# Antibody edits at the interface with Protein yippee-like

Target, Protein yippee-like: MGLIYRRFLDGHSRVYCCSECKTHLSHSEALMSKAFQGHHGRAWLFHDVVNIIQGQPQDRPMTTGQHTVCDIFCINCQAVLGWKYEKAFEEDQKYKEGKFILERSLLCEVSA

Starting antibody Fv (heavy chain HC and light chain LC, each numbered sequentially): VH: EVTLKESGPALVKPTQTLTLTCTFSGFSMSTSGVGVGWIRQPPGKALEWLANIYPDDSKIYNPSLKNRLTISKDTSKNQVVLTMTNMDPVDTATYYCARIRRQTFDVWGQGTMVTVSS VL: DIQMTQSPSSLSASVGDRVTITCLASEDIYDALAWYQQKPGKAPKLLIYAADTLESGVPSRFSGSGSGTDYTLTISSLQPEDFATYYCQQHETVIFTFGGGTKVEIK

Predicted complex (target, then binder):
Amino acid sequence: MGLIYRRFLDGHSRVYCCSECKTHLSHSEALMSKAFQGHHGRAWLFHDVVNIIQGQPQDRPMTTGQHTVCDIFCINCQAVLGWKYEKAFEEDQKYKEGKFILERSLLCEVSA
Amino acid sequence: EVTLKESGPALVKPTQTLTLTCTFSGFSMSTSGVGVGWIRQPPGKALEWLANIYPDDSKIYNPSLKNRLTISKDTSKNQVVLTMTNMDPVDTATYYCARIRRQTFDVWGQGTMVTVSS
Amino acid sequence: DIQMTQSPSSLSASVGDRVTITCLASEDIYDALAWYQQKPGKAPKLLIYAADTLESGVPSRFSGSGSGTDYTLTISSLQPEDFATYYCQQHETVIFTFGGGTKVEIK
Repeated sequence: MGLIYRRFLDGHSRVYCCSECKTHLSHSEALMSKAFQGHHGRAWLFHDVVNIIQGQPQDRPMTTGQHTVCDIFCINCQAVLGWKYEKAFEEDQKYKEGKFILERSLLCEVSA
Repeated sequence: EVTLKESGPALVKPTQTLTLTCTFSGFSMSTSGVGVGWIRQPPGKALEWLANIYPDDSKIYNPSLKNRLTISKDTSKNQVVLTMTNMDPVDTATYYCARIRRQTFDVWGQGTMVTVSS
Repeated sequence: DIQMTQSPSSLSASVGDRVTITCLASEDIYDALAWYQQKPGKAPKLLIYAADTLESGVPSRFSGSGSGTDYTLTISSLQPEDFATYYCQQHETVIFTFGGGTKVEIK
């Protein structure tokens, strides 16, 4: 068992955490959109997410076209949190590349 | 204190390319999702969003203008540059740069008036 | 694109009046709505983000409400400095759109 290095997200008005272990994941400044859908209901799109482990790339057909995504897991408790977009095949969807989905039901929120 | 200031020509001829520079201070392009955007306002008319750039170099353009717009940044100089090609008199407007935070524009420059005429 | 229909386009009111301005989005924007105030010759100023959260330093007489497609800015007791044009902006999509503006004039 090695040490798990975790970042704290200070200086933000709202911080989003893993609901299971409270590990910091992202913040209100990085939030892009609330209108996504995950496996457990509503999902949110973020510019950046920290304290995660990224899984293997998978091609996935979506309502907005074909994407390549990697599942993401909490670095501390290994809960599945959502996915990272690696590639979008439609031009109007390329803004997602490098961006992260976190499933809303798997998050908790703390105020700064 | 966060400030932004637009600079560029006040007068541009039809078909020419407009280049505007936003110089900002009091923050850096280092926090995810905290970026710089451009908005214009024709005299007496509504605000129109043009483009955003973020620290990760993501660039988003207004689709009605995307073939005419280019946005870039120089983080070492705290500058963002907007280029708009093939200017027309209907593009006469005040052009603003503003800091993006939480997908809104929380601090604005004073704006620069650009007139497009022969 | 999400289109924002702002109403009314103008209104006249007296100091002390309660003023209500509305924005209608062409589809659900999940509370991703901002309000801006703009005085003549000045840049816009952010008043409210996320539909109902006041920006720091904004007087408490300003409030935002609504959900789904229907959003409202309310000024509970209009002050002389509140005569301005107000804009809404949706930020649910990466393509931002503004409403057409509401000019609030002195009666």

All structures here are predicted, and every change in binding comes from a computational model's assessment of them, not from measurement.

## CDR-H1 beside target E29 and H47

What does HC S32->T do at the edge of the interface?

Result: Computed binding is about the same, so the starting design remains the baseline. Serine only grazes target H27, E29, A30, H47 and D48. Threonine, with its extra methyl group, rests against target A30 and H47, but HC V34 loses contact with target E29. The gain and loss may cancel.

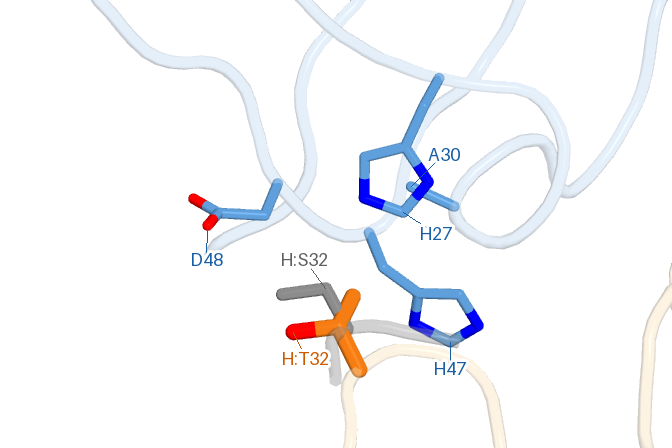
HC S32->T near target H27, A30, H47 and D48, with the old side chain gray, the new one orange and target residues blue. These views use one predicted model apiece and draw its polar contacts as dashes; the discussion ignores those that don't recur across predictions.

What happens one position along, with HC G33->Q?

Result: Predicted affinity is far lower, and glycine stays. In the baseline it lies just within reach of target E29, A30 and H47. The glutamine mutant cannot be placed reliably on the target, so its contacts offer no explanation.

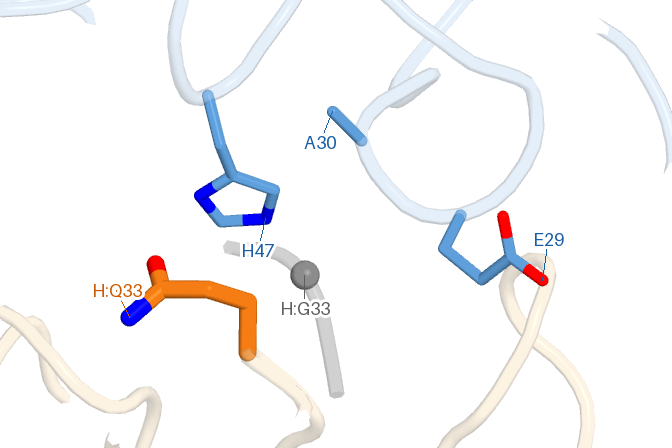
HC G33->Q, with the mutant laid onto the baseline's pose beside target E29, A30 and H47.

How does a much smaller side chain fare, in HC G33->S?

Result: This mutant is also predicted to bind far worse and is set aside. Glycine's light contacts again give way to an uncertain binding arrangement. Since serine is small, glutamine's length is unlikely to be the whole problem.

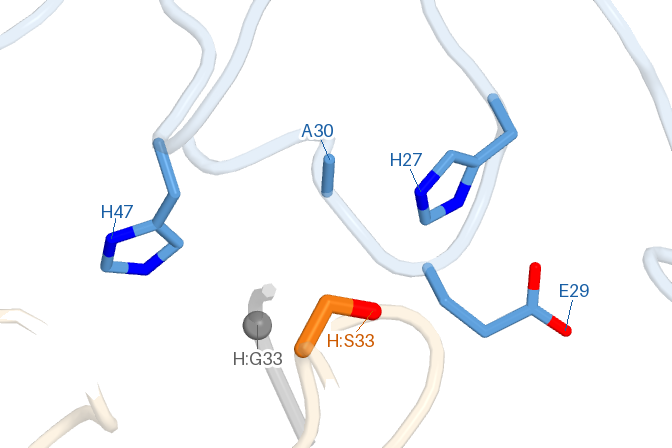
HC G33->S with target H27, E29, A30 and H47.

What about a negative charge, with HC G33->E?

Result: Computed binding goes down sharply, and the baseline is unchanged. No dependable pose emerges. Repulsion from target E29 is conceivable, but the neutral replacements also fare badly, so the loss of glycine itself is the likelier cause.

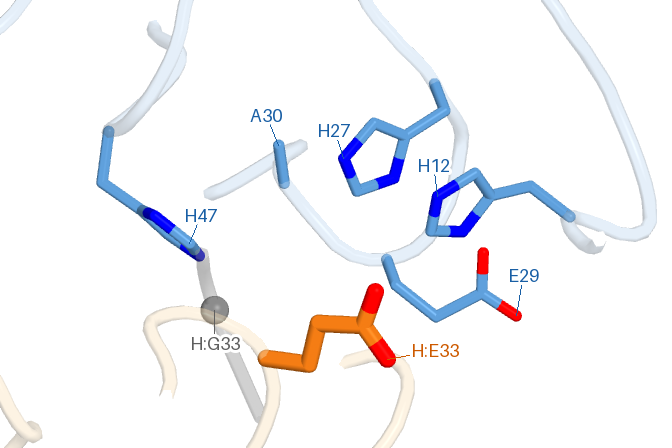
HC G33->E with target H12, H27, E29, A30 and H47.

## The loops facing target K34 and H47

What does LC Y30->T do in CDR-L1?

Result: Predicted affinity is higher, and this mutant becomes the baseline. Tyrosine lies against target A35 and R42, whereas threonine makes a backbone hydrogen bond to target K34. Elsewhere, HC Y54 gains packing with target M32, HC S58 with target Y95, and HC R102 with target E29. HC V34 leaves target E29, and LC E92 loses a hydrogen bond to the backbone of target A35. The smaller residue may let the whole antibody settle differently, so the benefit need not be local.

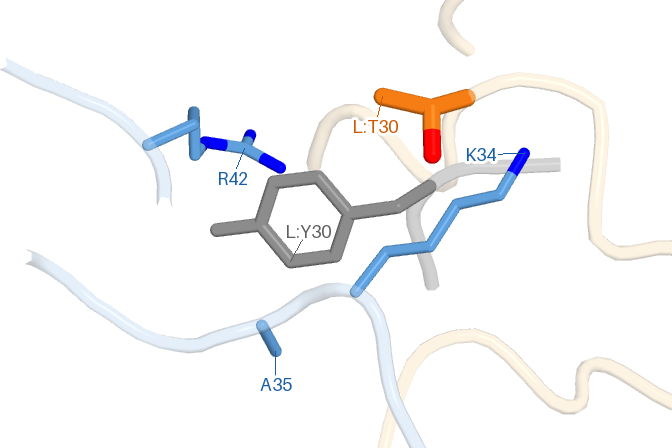
LC Y30->T with target K34, A35 and R42.

On this baseline, how does HC G33->N fare?

Result: The mutant is predicted to bind worse and is dropped. Asparagine forms a hydrogen bond to target H47, which glycine only brushes. However, HC Y54 loses its packing with target M32 and H47, and LC V94 also parts from target M32. All the replacements tried here suggest that the loop needs glycine's tiny size or its backbone freedom.

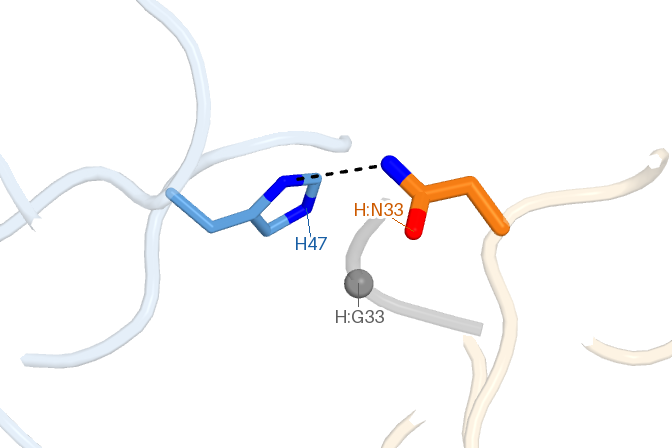
HC G33->N beside target H47, with the baseline antibody laid onto the mutant's pose.

What follows when HC Y54->L swaps a ring for a branched side chain in CDR-H2?

Result: Computed binding goes down steeply, so tyrosine is retained. Tyrosine sits against both target M32 and H47, while leucine hardly reaches that methionine. A broad aromatic face suits methionine and histidine neighbours, and hydrophobicity alone apparently cannot replace its shape and reach.

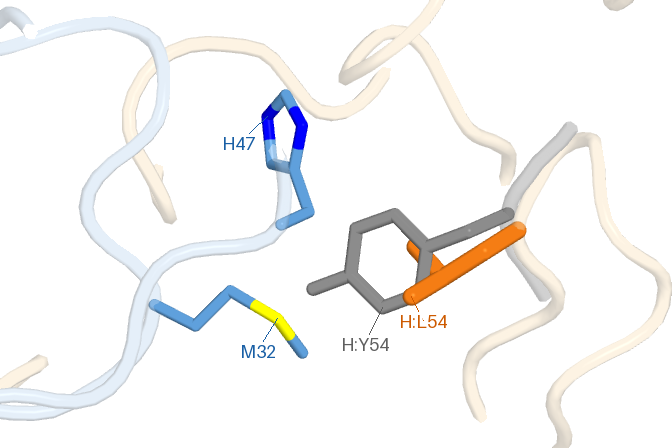
HC Y54->L with target M32 and H47.

## CDR-L3 along target M32 to A35

How does LC T93->M affect binding?

Result: Predicted affinity is lower, and the baseline stands. Threonine fits against target A35, but methionine only skims target S33 and A35. LC D28 gains a salt bridge to target R42, while HC Y54 loses target M32 and HC S58 loses its contacts with target Y95 and K99. The short, branched threonine may help seat the antibody in a way that flexible methionine does not.

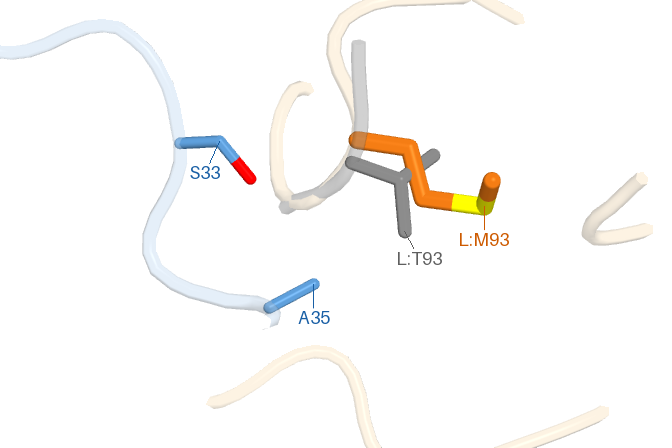
LC T93->M with target S33 and A35.

What comes of exchanging an acid for an aromatic residue in LC E92->Y?

Result: Computed binding goes up, and the edit joins LC T30 in the baseline. Both residues make backbone hydrogen bonds to target S33 and K34 and lie against target K34 and A35. Glutamate's salt bridge to target R42 becomes a hydrogen bond, and LC T30 gains packing with target K34. The ring probably covers this target loop well enough to outweigh the lost charge pair.

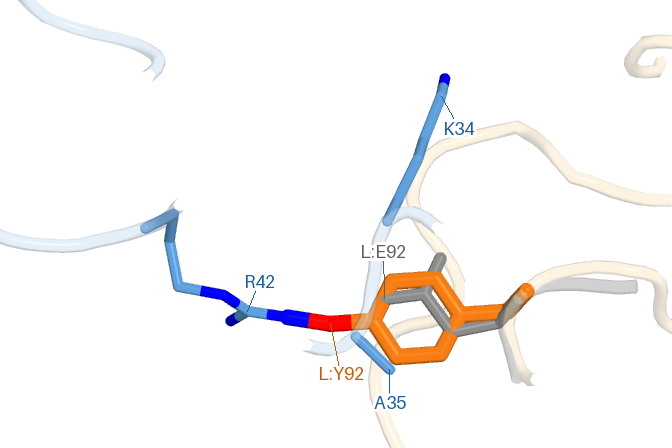
LC E92->Y with target K34, A35 and R42.

What difference does one more carbon make, in LC V94->L?

Result: The mutant is predicted to bind much worse, so valine stays. Leucine keeps valine's contacts with target M32 and Y95 and adds target S33, but HC S58 loses its hydrogen bond to target K99. These changes do not fully explain so large a drop. Possibly the larger side chain crowds a snug site and shifts the neighbouring heavy-chain loop.

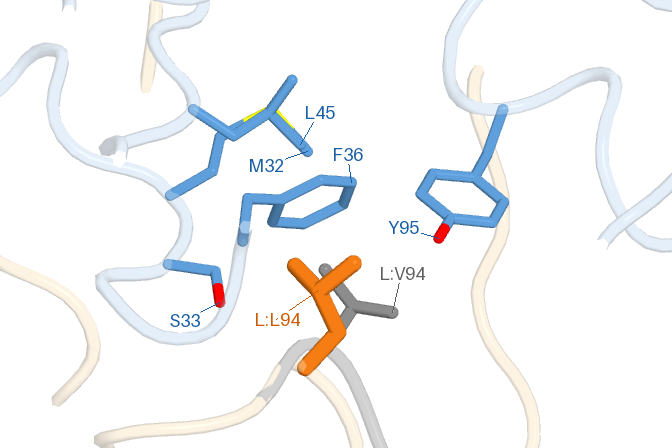
LC V94->L with target M32, S33, F36, L45 and Y95.

## CDR-L1 beside target K34 and R42

What does a negative charge do here, with LC T30->D?

Result: Predicted affinity is higher, and the new baseline carries LC D30 with LC Y92. Aspartate preserves threonine's backbone hydrogen bond and packing with target K34, and adds salt bridges to target K34 and R42. A short acidic side chain appears to complement this positive patch without disturbing the fit.

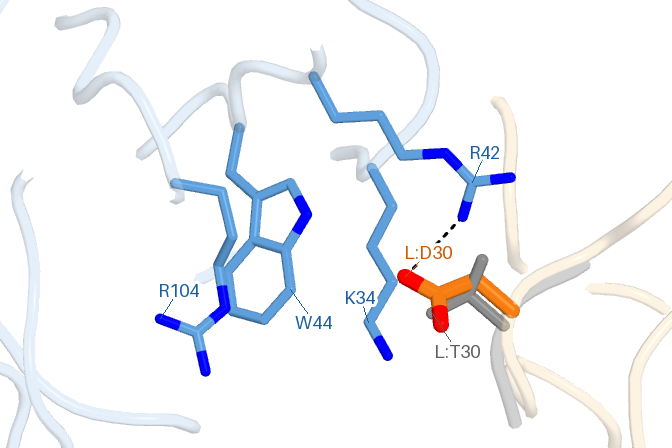
LC T30->D with target K34, R42, W44 and R104.

And what does a positive charge do, with LC D30->R?

Result: Computed binding goes down, and aspartate is kept. The backbone hydrogen bond to target K34 survives, but aspartate's salt bridges disappear. Arginine lies against target R42, bringing like charges together, and LC D28 also loses its bridge to that residue. This supports the idea that charge matters at this position.

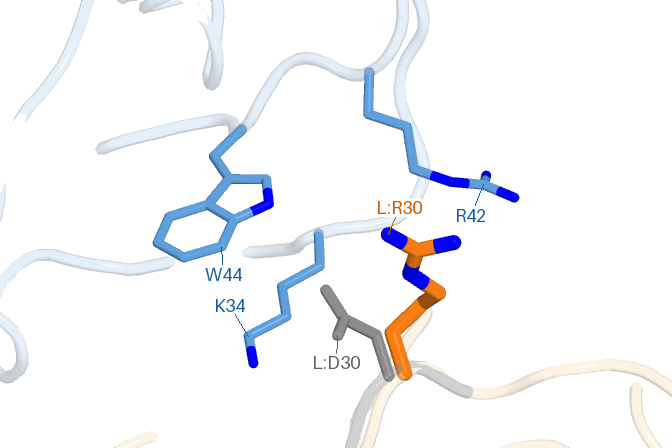
LC D30->R with target K34, R42 and W44.

## CDR-H2 and CDR-L3 near target Y95, K99 and R42

What is the effect of shortening a CDR-H2 side chain with HC I60->V?

Result: Predicted affinity is essentially unchanged, and the baseline keeps isoleucine. Both side chains rest on target Y95, so isoleucine's extra carbon seems to contribute little.

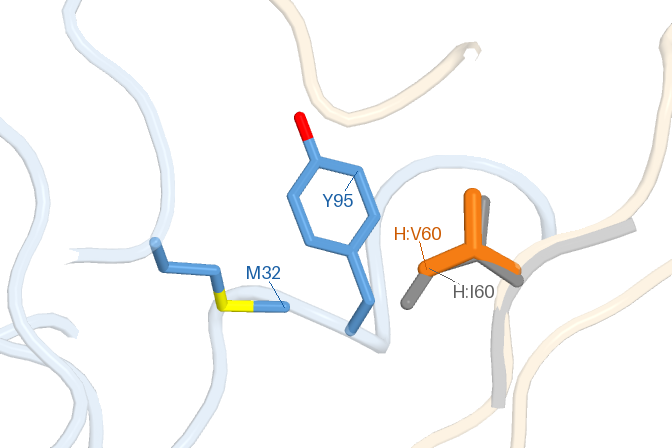
HC I60->V with target M32 and Y95.

What happens when LC Y92->F removes a hydroxyl group?

Result: Computed binding holds about level, and tyrosine remains. Phenylalanine keeps the packing with target K34 and A35 and the backbone hydrogen bonds to target S33 and K34, though not the one to target A35. It also leans on target R42, which loses its salt bridges to LC D28 and D30. The ring seems to matter more than the hydroxyl, although the new packing may be offsetting the lost polar contacts.

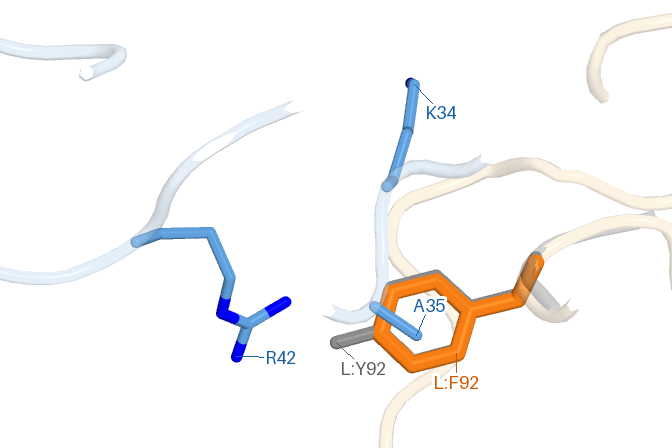
LC Y92->F with target K34, A35 and R42.

How does a neutral amide compare with an acid, in HC D56->Q?

Result: This mutant is predicted to bind worse and is not carried forward. Aspartate forms a salt bridge with target K99, which glutamine scarcely contacts. HC S58 gains a hydrogen bond to the backbone of target Y95, apparently too little to make up for the charge pair.

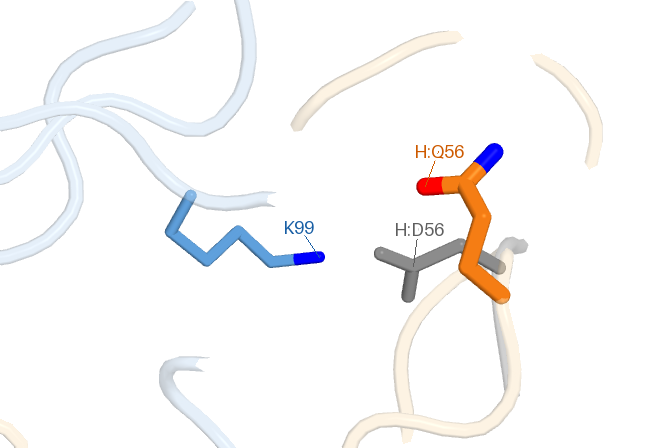
HC D56->Q with target K99.

## The whole interface

The best design of the series differs from the start by LC Y30->D, reached by way of threonine, and LC E92->Y. It is predicted to bind far better than the start, and its interface is modelled with confidence.

Its sequence: VH: EVTLKESGPALVKPTQTLTLTCTFSGFSMSTSGVGVGWIRQPPGKALEWLANIYPDDSKIYNPSLKNRLTISKDTSKNQVVLTMTNMDPVDTATYYCARIRRQTFDVWGQGTMVTVSS VL: DIQMTQSPSSLSASVGDRVTITCLASEDIDDALAWYQQKPGKAPKLLIYAADTLESGVPSRFSGSGSGTDYTLTISSLQPEDFATYYCQQHYTVIFTFGGGTKVEIK

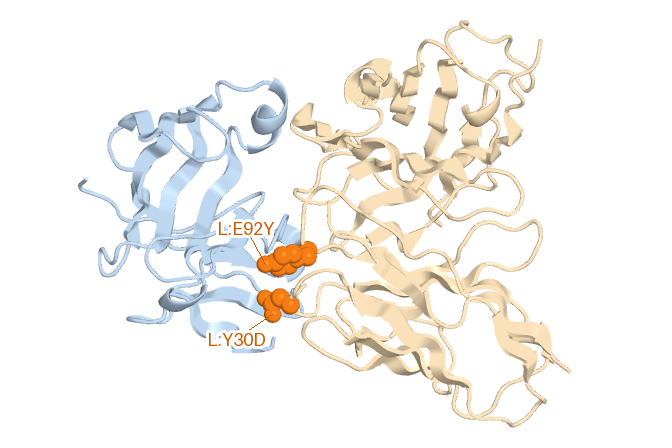
The final complex, with the target pale blue, the antibody pale orange and the side chains from LC Y30->D and LC E92->Y as orange spheres.

What does this target want from a binder?

The predictions favor matched charges at several sites. Acidic LC D28 and D30 face target R42, with LC D30 also pairing with target K34, and HC D56 pairs with target K99. HC R101 and R102 form salt bridges with target E29, and HC Q103 lies against target L31 and M32, though no mutant tests these CDR-H3 residues.

They also favor aromatic rings at HC 54, against target M32 and H47, and at LC 92, where tyrosine or phenylalanine covers target K34 and A35 while the backbone hydrogen-bonds to the same loop. Compact, branched side chains suit the next positions: threonine at LC 93 by target A35, and valine at LC 94 by target M32 and Y95. HC 60 accepts isoleucine or valine, and HC 32 serine or threonine.

The predictions argue against replacing HC G33, removing the ring at HC 54, enlarging LC 93 or 94, neutralizing HC 56, or putting a positive charge at LC 30. They also caution against judging an edit by its new contacts alone, since a local gain often comes with a loss in another loop.